# A nanobody against a Pandoraea DUF4224 protein

The binder covers a largely helical surface of a DUF4224 domain-containing protein from Pandoraea, where exposed hydrophobic side chains lie beside several glutamates. Structures and outcomes alike come from computation, and none has been tested by experiment.

Target: MSLLVTPIFLTKDEIREMTGRVRYKSQALVLSALGIEHKVRPDGSMLVLRAHVEQSLGGVTKTQTRQRVYEIDRSTL

Starting nanobody: QVQLQESGGGLVQPGGSLRLSCAASGSISSYLGAGWYRQPPGKQREWVATILGEAYTVYADSVKGRFAISRDNAKNTVYLQMNDLKPEDTAVYYCNALDYDYVSWGQGTQVTVSS

Computed backbone of the complex, before any changes:
């Protein structure tokens, strides 16, 4: 047991590092493009479950070569 | 669309190390991320590791603590450092690169862990 055990949600710093973006709306677009489920907090910041990141990346392997479907308009085709 | 080519595979004894390279034909600095996958003999391709943005890394449980993914944008290359290799790590290893509209895949490099 450790006080430094990984939080259930990704931190704001982790989301900035993961997406390479500082602005919240830009972060959301990147998360959507990666197929990572997220919600928006009242302050605009991203709410992302850590377990969902791993699940999303694992899901890519099981669906093989499918195009991402989360991007605006282009991702649905 | 970039073309990807893996290299660095080979035969290694249990407990050994290898570093795989994934060279891109063009810039990958604007890509959302890159990853490594493997296909063991007679099995489906499985996820190994992903790097998102510049440095956010995620690993499959089976390789955590043993494998490390990194990228070098100046060389347009993604690496997989594999330490403490086990016979179960025997597979063809593939890299991919993630963009908004497209996922590019390499052709694969064989890694065999055997005494």
């Amino acid at each position: 047991m450790s006080l430094l055990v990984t939080p259930i949600f990704l931190t704001k710093d982790e989301i900035r590092e993961m997406t390479g973006r500082v602005r919240y709306k830009s972060q959301a677009l990147v998360l959507s493009a990666l197929g990572i489920e997220h919600k928006v907090r009242p302050d605009g910041s991203m709410l992302v479950l850590r377990a969902h990141v791993e699940q999303s990346l694992g899901g890519v392997t099981k669906t093989q070569t499918r195009q991402r479907v989360y991007e605006i308009d282009r991702s649905t085709l | 669309q970039v073309q990807l080519q893996e290299s660095g595979g080979g035969l290694v004894q249990p407990g050994g190390s290898l570093r795989l390279s994934c060279a891109a034909s063009g810039s990958i600095s604007s890509y959302l991320g890159a990853g490594w996958y493997r296909q063991p003999p007679g099995k489906q391709r499985e996820w190994v590791a992903t790097i998102l943005g510049e440095a956010y890394t995620v690993y499959a449980d089976s390789v955590k603590g043993r494998f490390a993914i990194s990228r070098d944008n100046a060389k347009n290359t993604v690496y997989l450092q594999m330490n403490d290799l086990k016979p179960e790590d025997t597979a063809v290893y593939y890299c991919n690169a993630l963009d908004y509209d497209y996922v590019s895949w390499g052709q694969g490099t064989q890694v065999t862990v055997s005494s």

Numbering runs sequentially along each chain and follows no antibody scheme. Each round modifies the running best, which is initially the starting nanobody.

## The aromatic contacts of CDR3 and CDR2

Round 1 puts glutamine in place of Glu54 and phenylalanine in place of Tyr100, yielding a predicted tighter binder. The CDR3 ring keeps the target's Val30 and Ala33 and now reaches Leu29, a nonpolar patch that plausibly suits a ring without a hydroxyl. Binder position 54 still only grazes the target's Glu17, but no longer shares its charge. The pose shifts, and framework Tyr37 leaves the target's Thr61. Either mutation could be responsible, and both carry forward.

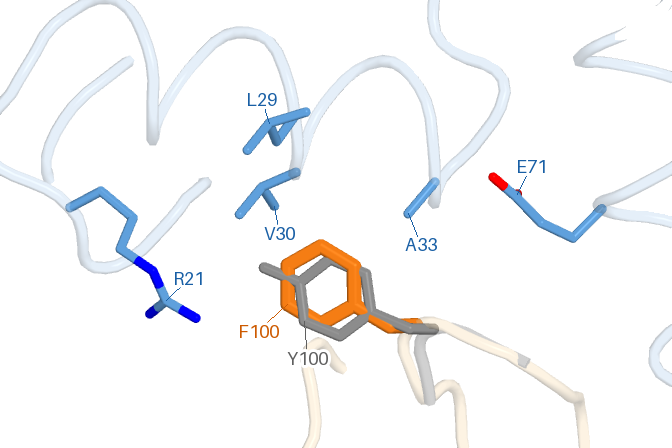
Phenylalanine (orange) in place of Tyr100 (gray), with target residues in blue, including Leu29, Val30 and Ala33. Only one of the repeated predictions is pictured each time, with dashes for its possible hydrogen bonds; the description keeps to bonds found in a majority of the models.

In round 2, assuming the binder acquires asparagine in place of Tyr56 and glutamine in place of Val103, the complex is expected to be far less stable. No reliable pose emerges. Tyr56 lies against the target's Glu14, Glu17 and Met18, whereas Val103 only brushes its Arg66, so the lost ring is the likelier cause.

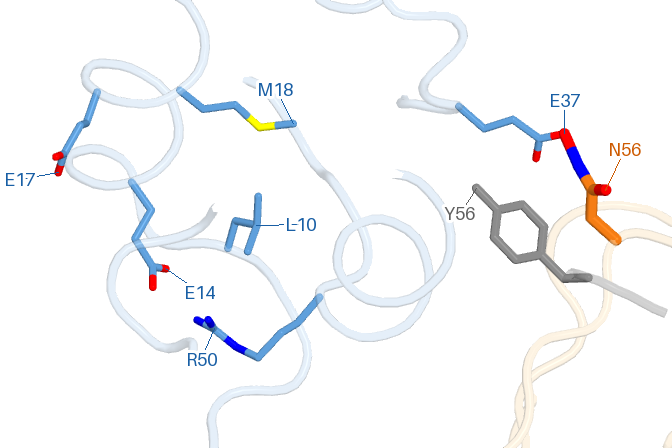
Asparagine in place of Tyr56, near target Glu14, Glu17 and Met18.

With leucine in place of Tyr59 and glycine in place of Phe100 in round 3, modelled binding moves sharply downward, leaving the pose uncertain. Glycine has no side chain to cover the target's Leu29, Val30 and Ala33. Tyr59 hardly meets the target's Glu54, though its replacement may also matter.

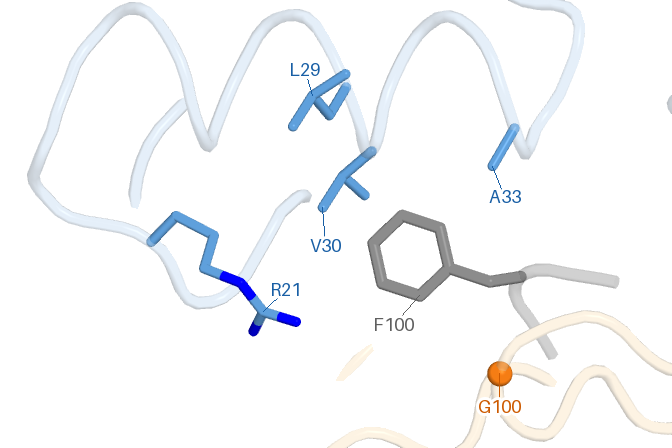
Glycine in place of Phe100, overlaid on the earlier pose, with target Leu29, Val30 and Ala33.

In round 4, the computed binding call for alanine in place of Leu32 and arginine in place of Tyr56 is a large loss, with no dependable pose. Alanine is probably too short to fill leucine's place on the target's Val30 and Leu34. Arginine complements the nearby glutamates in charge but may be a poor substitute for a ring against the target's Met18.

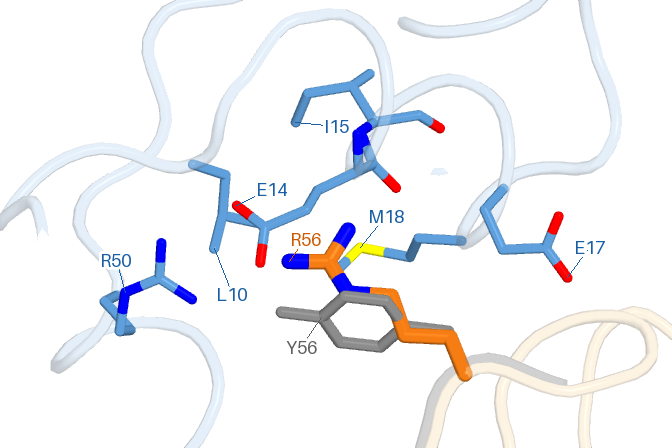
Arginine in place of Tyr56, overlaid on the earlier pose, with target Glu14, Glu17 and Met18.

## Around the target's Leu34 and Met18

Round 5 tries lysine in place of Leu98, which is predicted to bind better than the running best. The leucine makes only glancing contact with the target's Leu34. In a shifted pose, lysine rests against that residue and hydrogen-bonds to the backbone of the target's Ala33, suggesting that a long chain with a polar tip suits this edge. It is retained.

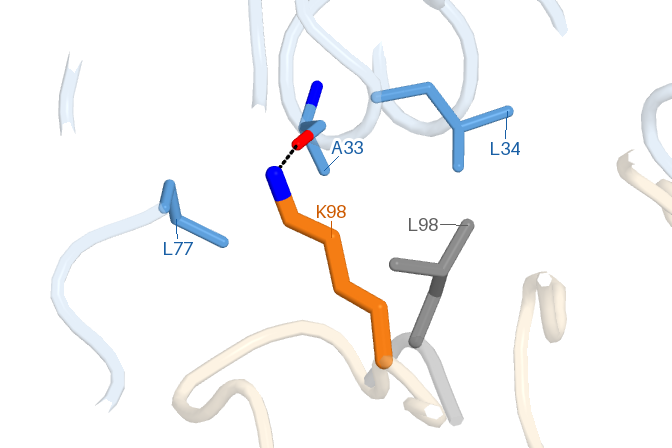
Lysine in place of Leu98, with target Ala33 and Leu34.

Engineered into the running best in round 6, asparagine in place of both Leu52 and Ala55, with lysine in place of Tyr102, greatly loosens predicted binding. The complex has no trustworthy pose. Leu52 sits among the target's Met18, Leu34 and Leu57, where a polar amide would be costly to bury. The other two positions have little or no target contact to lose.

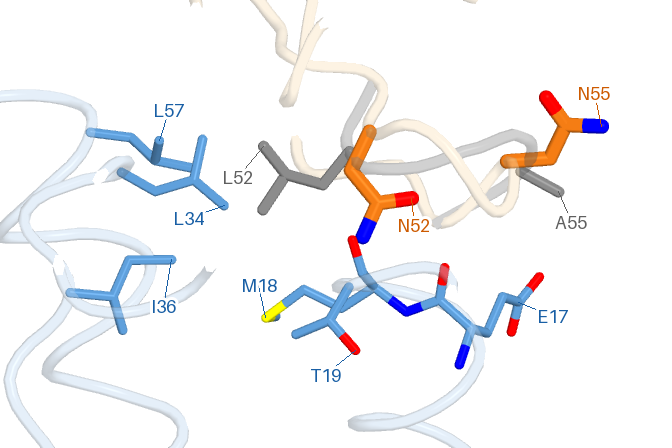
Asparagine in place of Leu52 and Ala55, overlaid on the earlier pose, with target Glu17, Met18, Leu34 and Leu57.

Round 7 applies phenylalanine in place of Leu32, proline in place of Leu52 and valine in place of Tyr56, yielding a far looser predicted binder with no settled pose. All three original side chains rest on the target, together covering Val30, Leu34, Leu57 and Met18, so the blame cannot be apportioned.

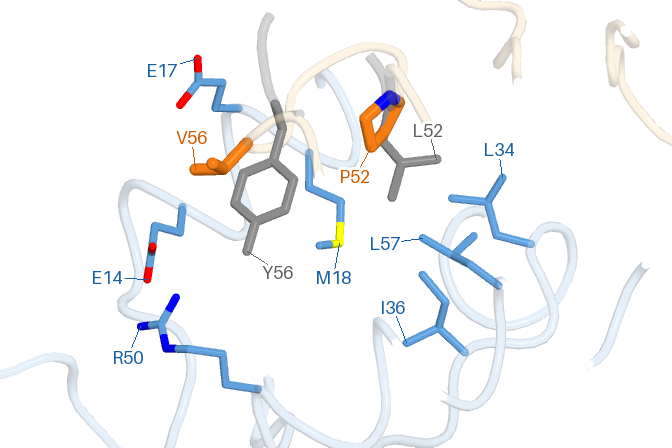
Proline in place of Leu52 and valine in place of Tyr56, overlaid on the earlier pose, with target Glu17, Met18 and Leu34.

If the binder acquires methionine in place of Leu52, as in round 8, the modelled complex is less stable. Methionine meets the same target residues, Met18, Leu34 and Leu57, and the binder's Tyr56 even gains the target's Leu10. The contacts do not explain the decline, though a more flexible chain may cost more to hold in place.

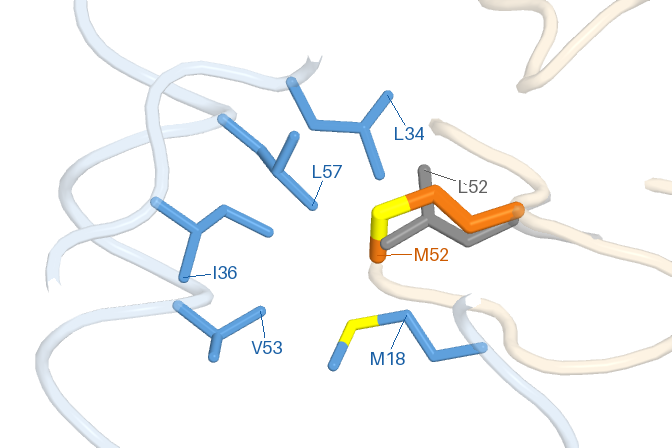
Methionine in place of Leu52, with target Met18, Leu34 and Leu57.

## Positions beside the contact surface

Round 9 introduces leucine in place of both Ala34 and Thr57, and glutamine in place of Val103, and predicted binding moves upward. None of these positions steadily touches the target before or after, so the effect is presumably indirect. As the pose shifts, the binder's Tyr37 hydrogen-bonds to the target's Leu57 backbone, Tyr56 hydrogen-bonds to the target's Glu14, and Val58 meets the target's Val53. Lys98 loses its hydrogen bond. All three mutations carry forward, and the presence of Gln103 here strengthens the suspicion that losing Tyr56 caused the drop in round 2.

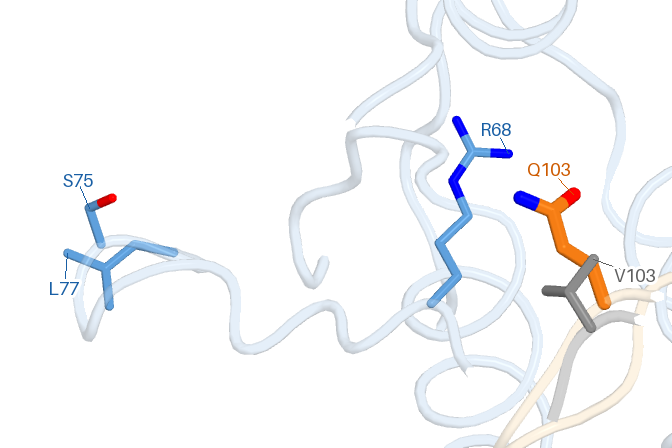
Glutamine in place of Val103, with target Arg68, Ser75 and Leu77.

## The CDR2 turn and its CDR1 neighbour

In round 10, the modelled binding call for phenylalanine in place of Leu52, alanine in place of Gly53 and tyrosine in place of Asp101 is a loss. Phenylalanine keeps leucine's partners and adds the target's Ile36 and Val53. However, Gly53's backbone hydrogen bond to the target's Met18 disappears, and the binder's Val58 leaves the target's Val53 and Leu57. Position 101 makes no steady contact either way. The extra bulk may push CDR2 out of position.

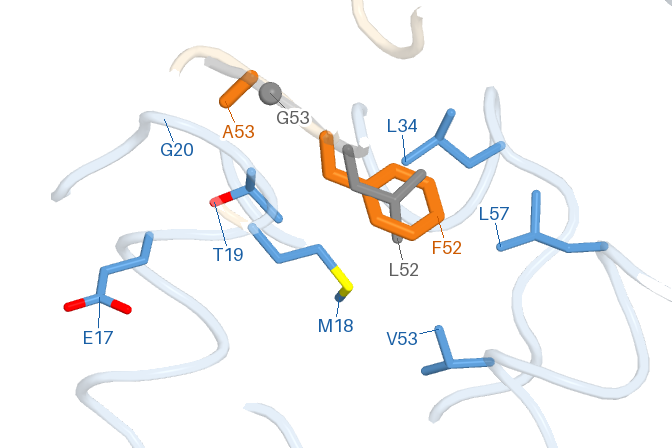
Phenylalanine in place of Leu52 and alanine in place of Gly53, with target Met18, Leu34, Val53 and Leu57.

Round 11 combines tryptophan in place of Gly53, phenylalanine in place of Gln54 and leucine in place of Tyr56, and is expected to bind far worse. No pose is convincing. Tryptophan probably crowds the close backbone approach to the target's Met18, and leucine cannot make tyrosine's hydrogen bond to the target's Glu14.

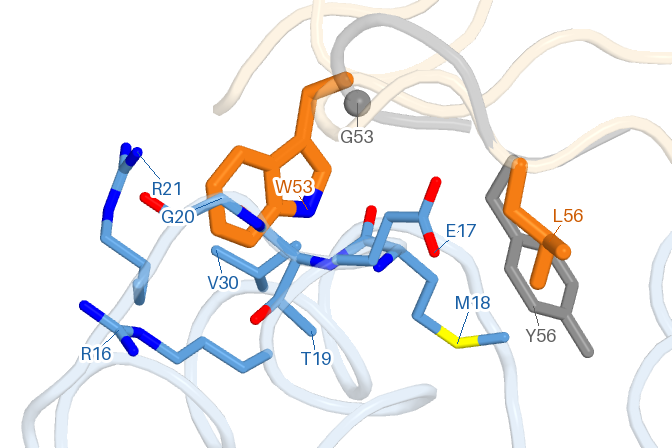
Leucine in place of Tyr56 and tryptophan in place of Gly53, overlaid on the earlier pose, with target Glu17, Met18 and Gly20.

Built into the running best in round 12, tyrosine in place of Leu32 and leucine in place of Tyr59 markedly loosen computed binding. The pose shifts, yet Tyr32 keeps the target's Val30 and Leu34 and adds a hydrogen bond to its Arg21. Position 59 still just skims the target's Glu54. These contacts leave the drop unexplained.

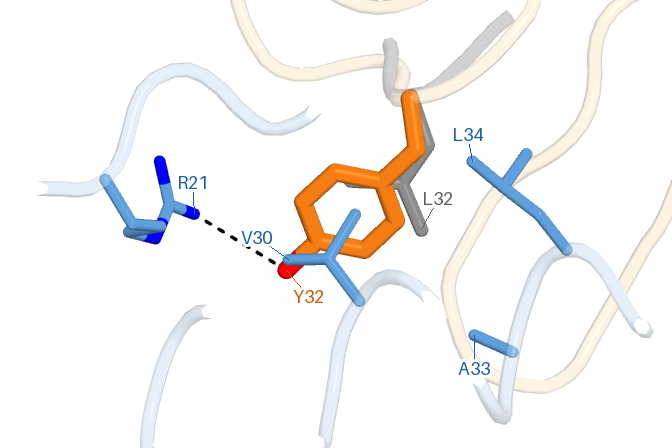
Tyrosine in place of Leu32, with target Arg21, Val30 and Leu34.

Round 13 uses aspartate in place of Leu52 and serine in place of Ala55, yielding a much looser predicted binder whose pose is unresolved. Burying a charge among the target's Met18, Leu34 and Leu57 seems the larger problem, since Ala55 scarcely reaches the target's Glu17.

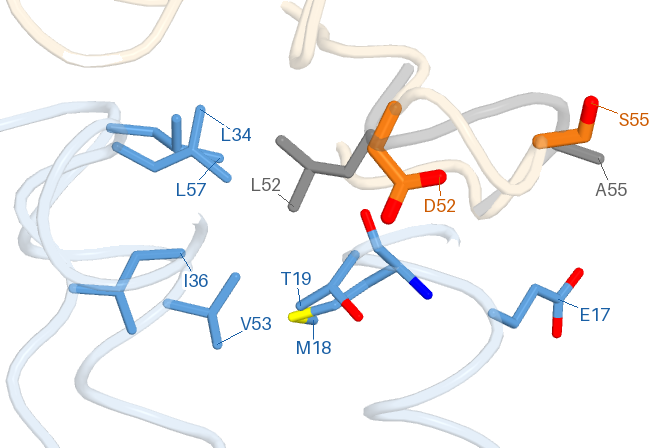
Aspartate in place of Leu52 and serine in place of Ala55, overlaid on the earlier pose, with target Glu17, Met18, Leu34 and Leu57.

Given proline in place of Leu32, isoleucine in place of Leu52 and valine in place of Ala55 in round 14, the complex is modelled as far less stable. Proline loses the target's Val30, isoleucine trades the target's Leu34 for Val53, and valine settles against its Glu17. In the altered pose, the binder's Gly53 and Tyr56 lose their hydrogen bonds and Lys98 leaves the target's Leu34. Shape appears to matter here as well as hydrophobicity.

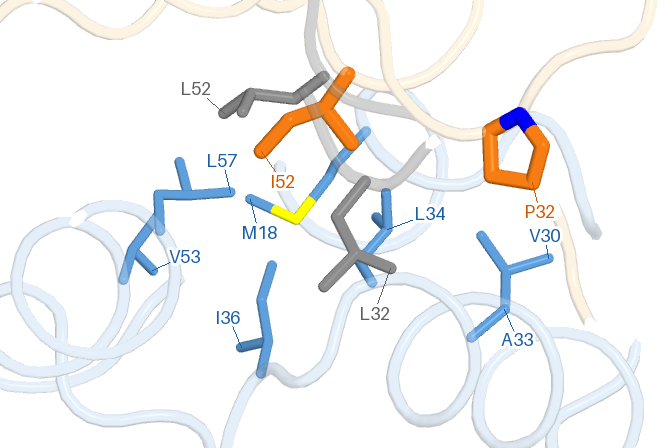
Isoleucine in place of Leu52 and proline in place of Leu32, with target Met18, Val30, Leu34 and Val53.

## The rim near the target's Glu17 and Leu34

After round 15 puts methionine in place of Tyr31 and arginine in place of Ala55, predicted binding moves upward. Where alanine barely reaches the target's Glu17, arginine lies along it and forms a salt bridge. That pairing is the likely cause, but the pose shifts and position 31, which has no steady target contact, could contribute indirectly. Both mutations are kept.

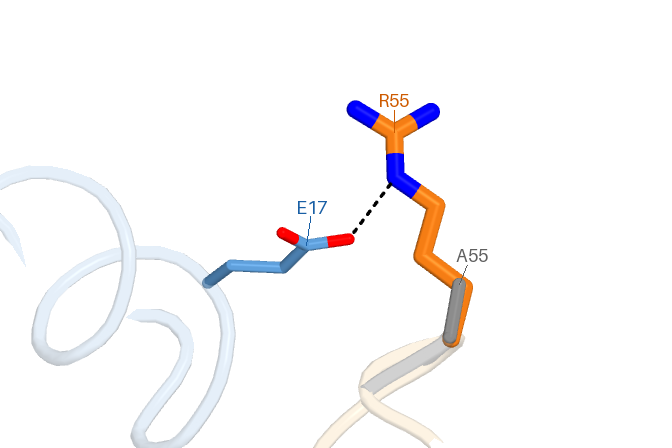
Arginine in place of Ala55, with target Glu17.

In round 16, the computed binding call for serine in place of Gly33 and isoleucine in place of the binder's Leu57 is essentially no change. Despite a shift in pose, position 33 still only brushes the target's Leu34 and position 57 has no steady contact. The running best stands.

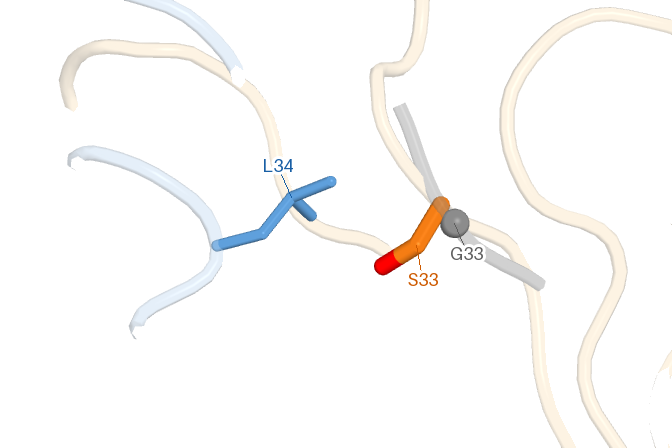
Serine in place of Gly33, with target Leu34.

## The hydrophobic centre and CDR2

Round 17 tests glycine in place of Leu32 and valine in place of Leu52, a pair predicted to bind far worse. The pose cannot be assigned with confidence. Shortening both leucines probably leaves the target's Leu34, their shared partner, poorly covered.

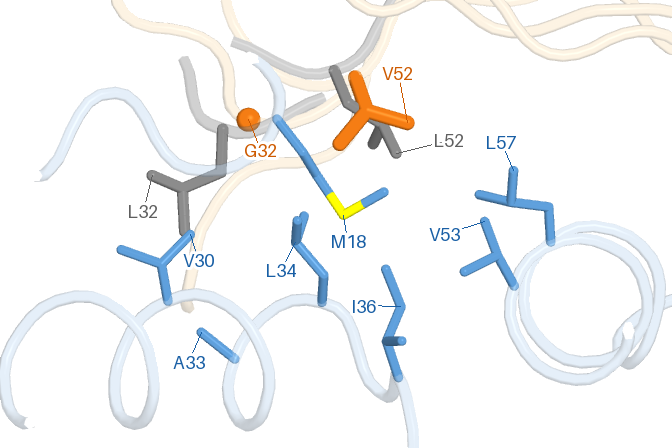
Valine in place of Leu52 and glycine in place of Leu32, with target Met18, Val30, Leu34 and Leu57.

Engineered alone into the running best in round 18, proline in place of Leu52 severely loosens modelled binding. The pose moves, and proline keeps the target's Met18 but loses its Leu34 and Leu57. This position is therefore enough to cause a large predicted loss, perhaps through both shorter reach and a constrained backbone.

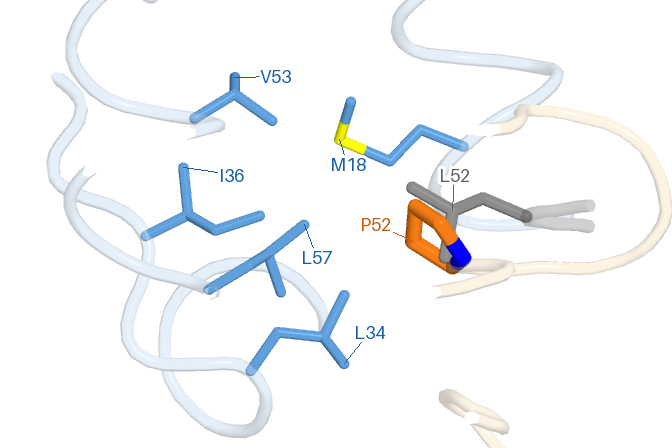
Proline in place of Leu52, with target Met18, Leu34 and Leu57.

Round 19 applies tryptophan in place of Thr50, arginine in place of Gly53 and valine in place of Tyr56, yielding a far looser predicted binder with no credible pose. The large side chains may crowd the target's Leu57 and Met18, while valine gives up the ring and its hydrogen bond to the target's Glu14. Their effects cannot be separated.

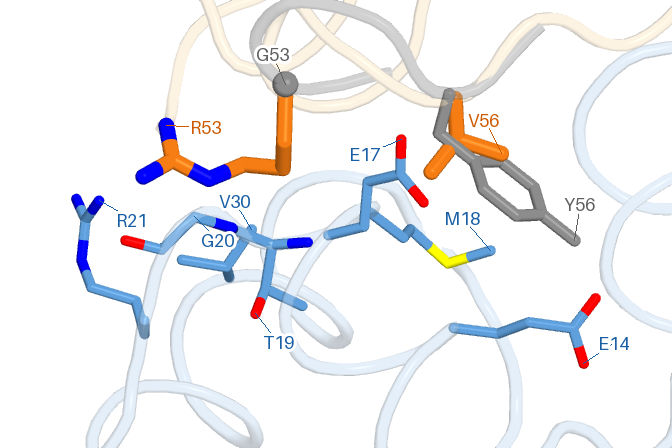
Valine in place of Tyr56 and arginine in place of Gly53, overlaid on the earlier pose, with target Glu14, Glu17 and Met18.

## What the target wants

The best design overall comes from round 15. It carries Met31, Leu34, Gln54, Arg55, Leu57, Lys98, Phe100 and Gln103, and is predicted to bind far better than the starting nanobody, with a confidently modelled interface.

Final nanobody: QVQLQESGGGLVQPGGSLRLSCAASGSISSMLGLGWYRQPPGKQREWVATILGQRYLVYADSVKGRFAISRDNAKNTVYLQMNDLKPEDTAVYYCNAKDFDYQSWGQGTQVTVSS

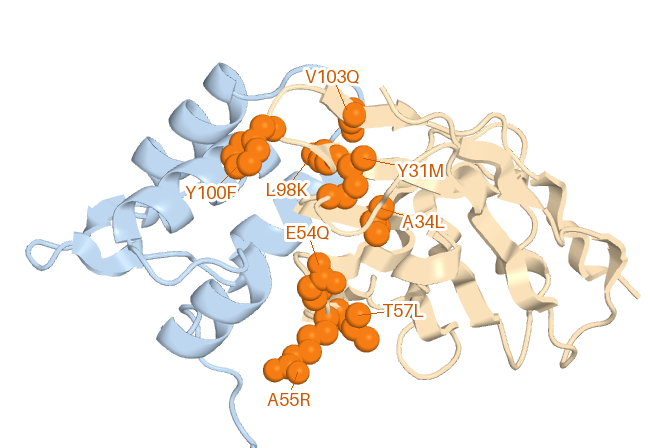
The final complex, with the target in pale blue, the binder in pale orange and side chains that differ from the start as orange spheres.

The predictions favor leucine at binder position 52, against the target's Met18, Leu34 and Leu57. Methionine, or phenylalanine among other mutations, costs less than the shorter, beta-branched or polar replacements, but no variant matches leucine. They also favor keeping Leu32 on the target's Val30 and Leu34, Gly53 for its backbone bond to the target's Met18, and Tyr56 beside the target's Glu14, although these three change only in combinations. The binder's Tyr37, Trp47 and Thr50 engage the target's Leu57.

At the edges, the predictions favor a nonpolar ring at position 100 over the target's Leu29, Val30 and Ala33, lysine at 98 against its Leu34, and arginine at 55 opposite its Glu17. They argue against burying polar groups in the centre, resizing the central leucines or adding bulk at position 53, even when a substitution brings new contacts.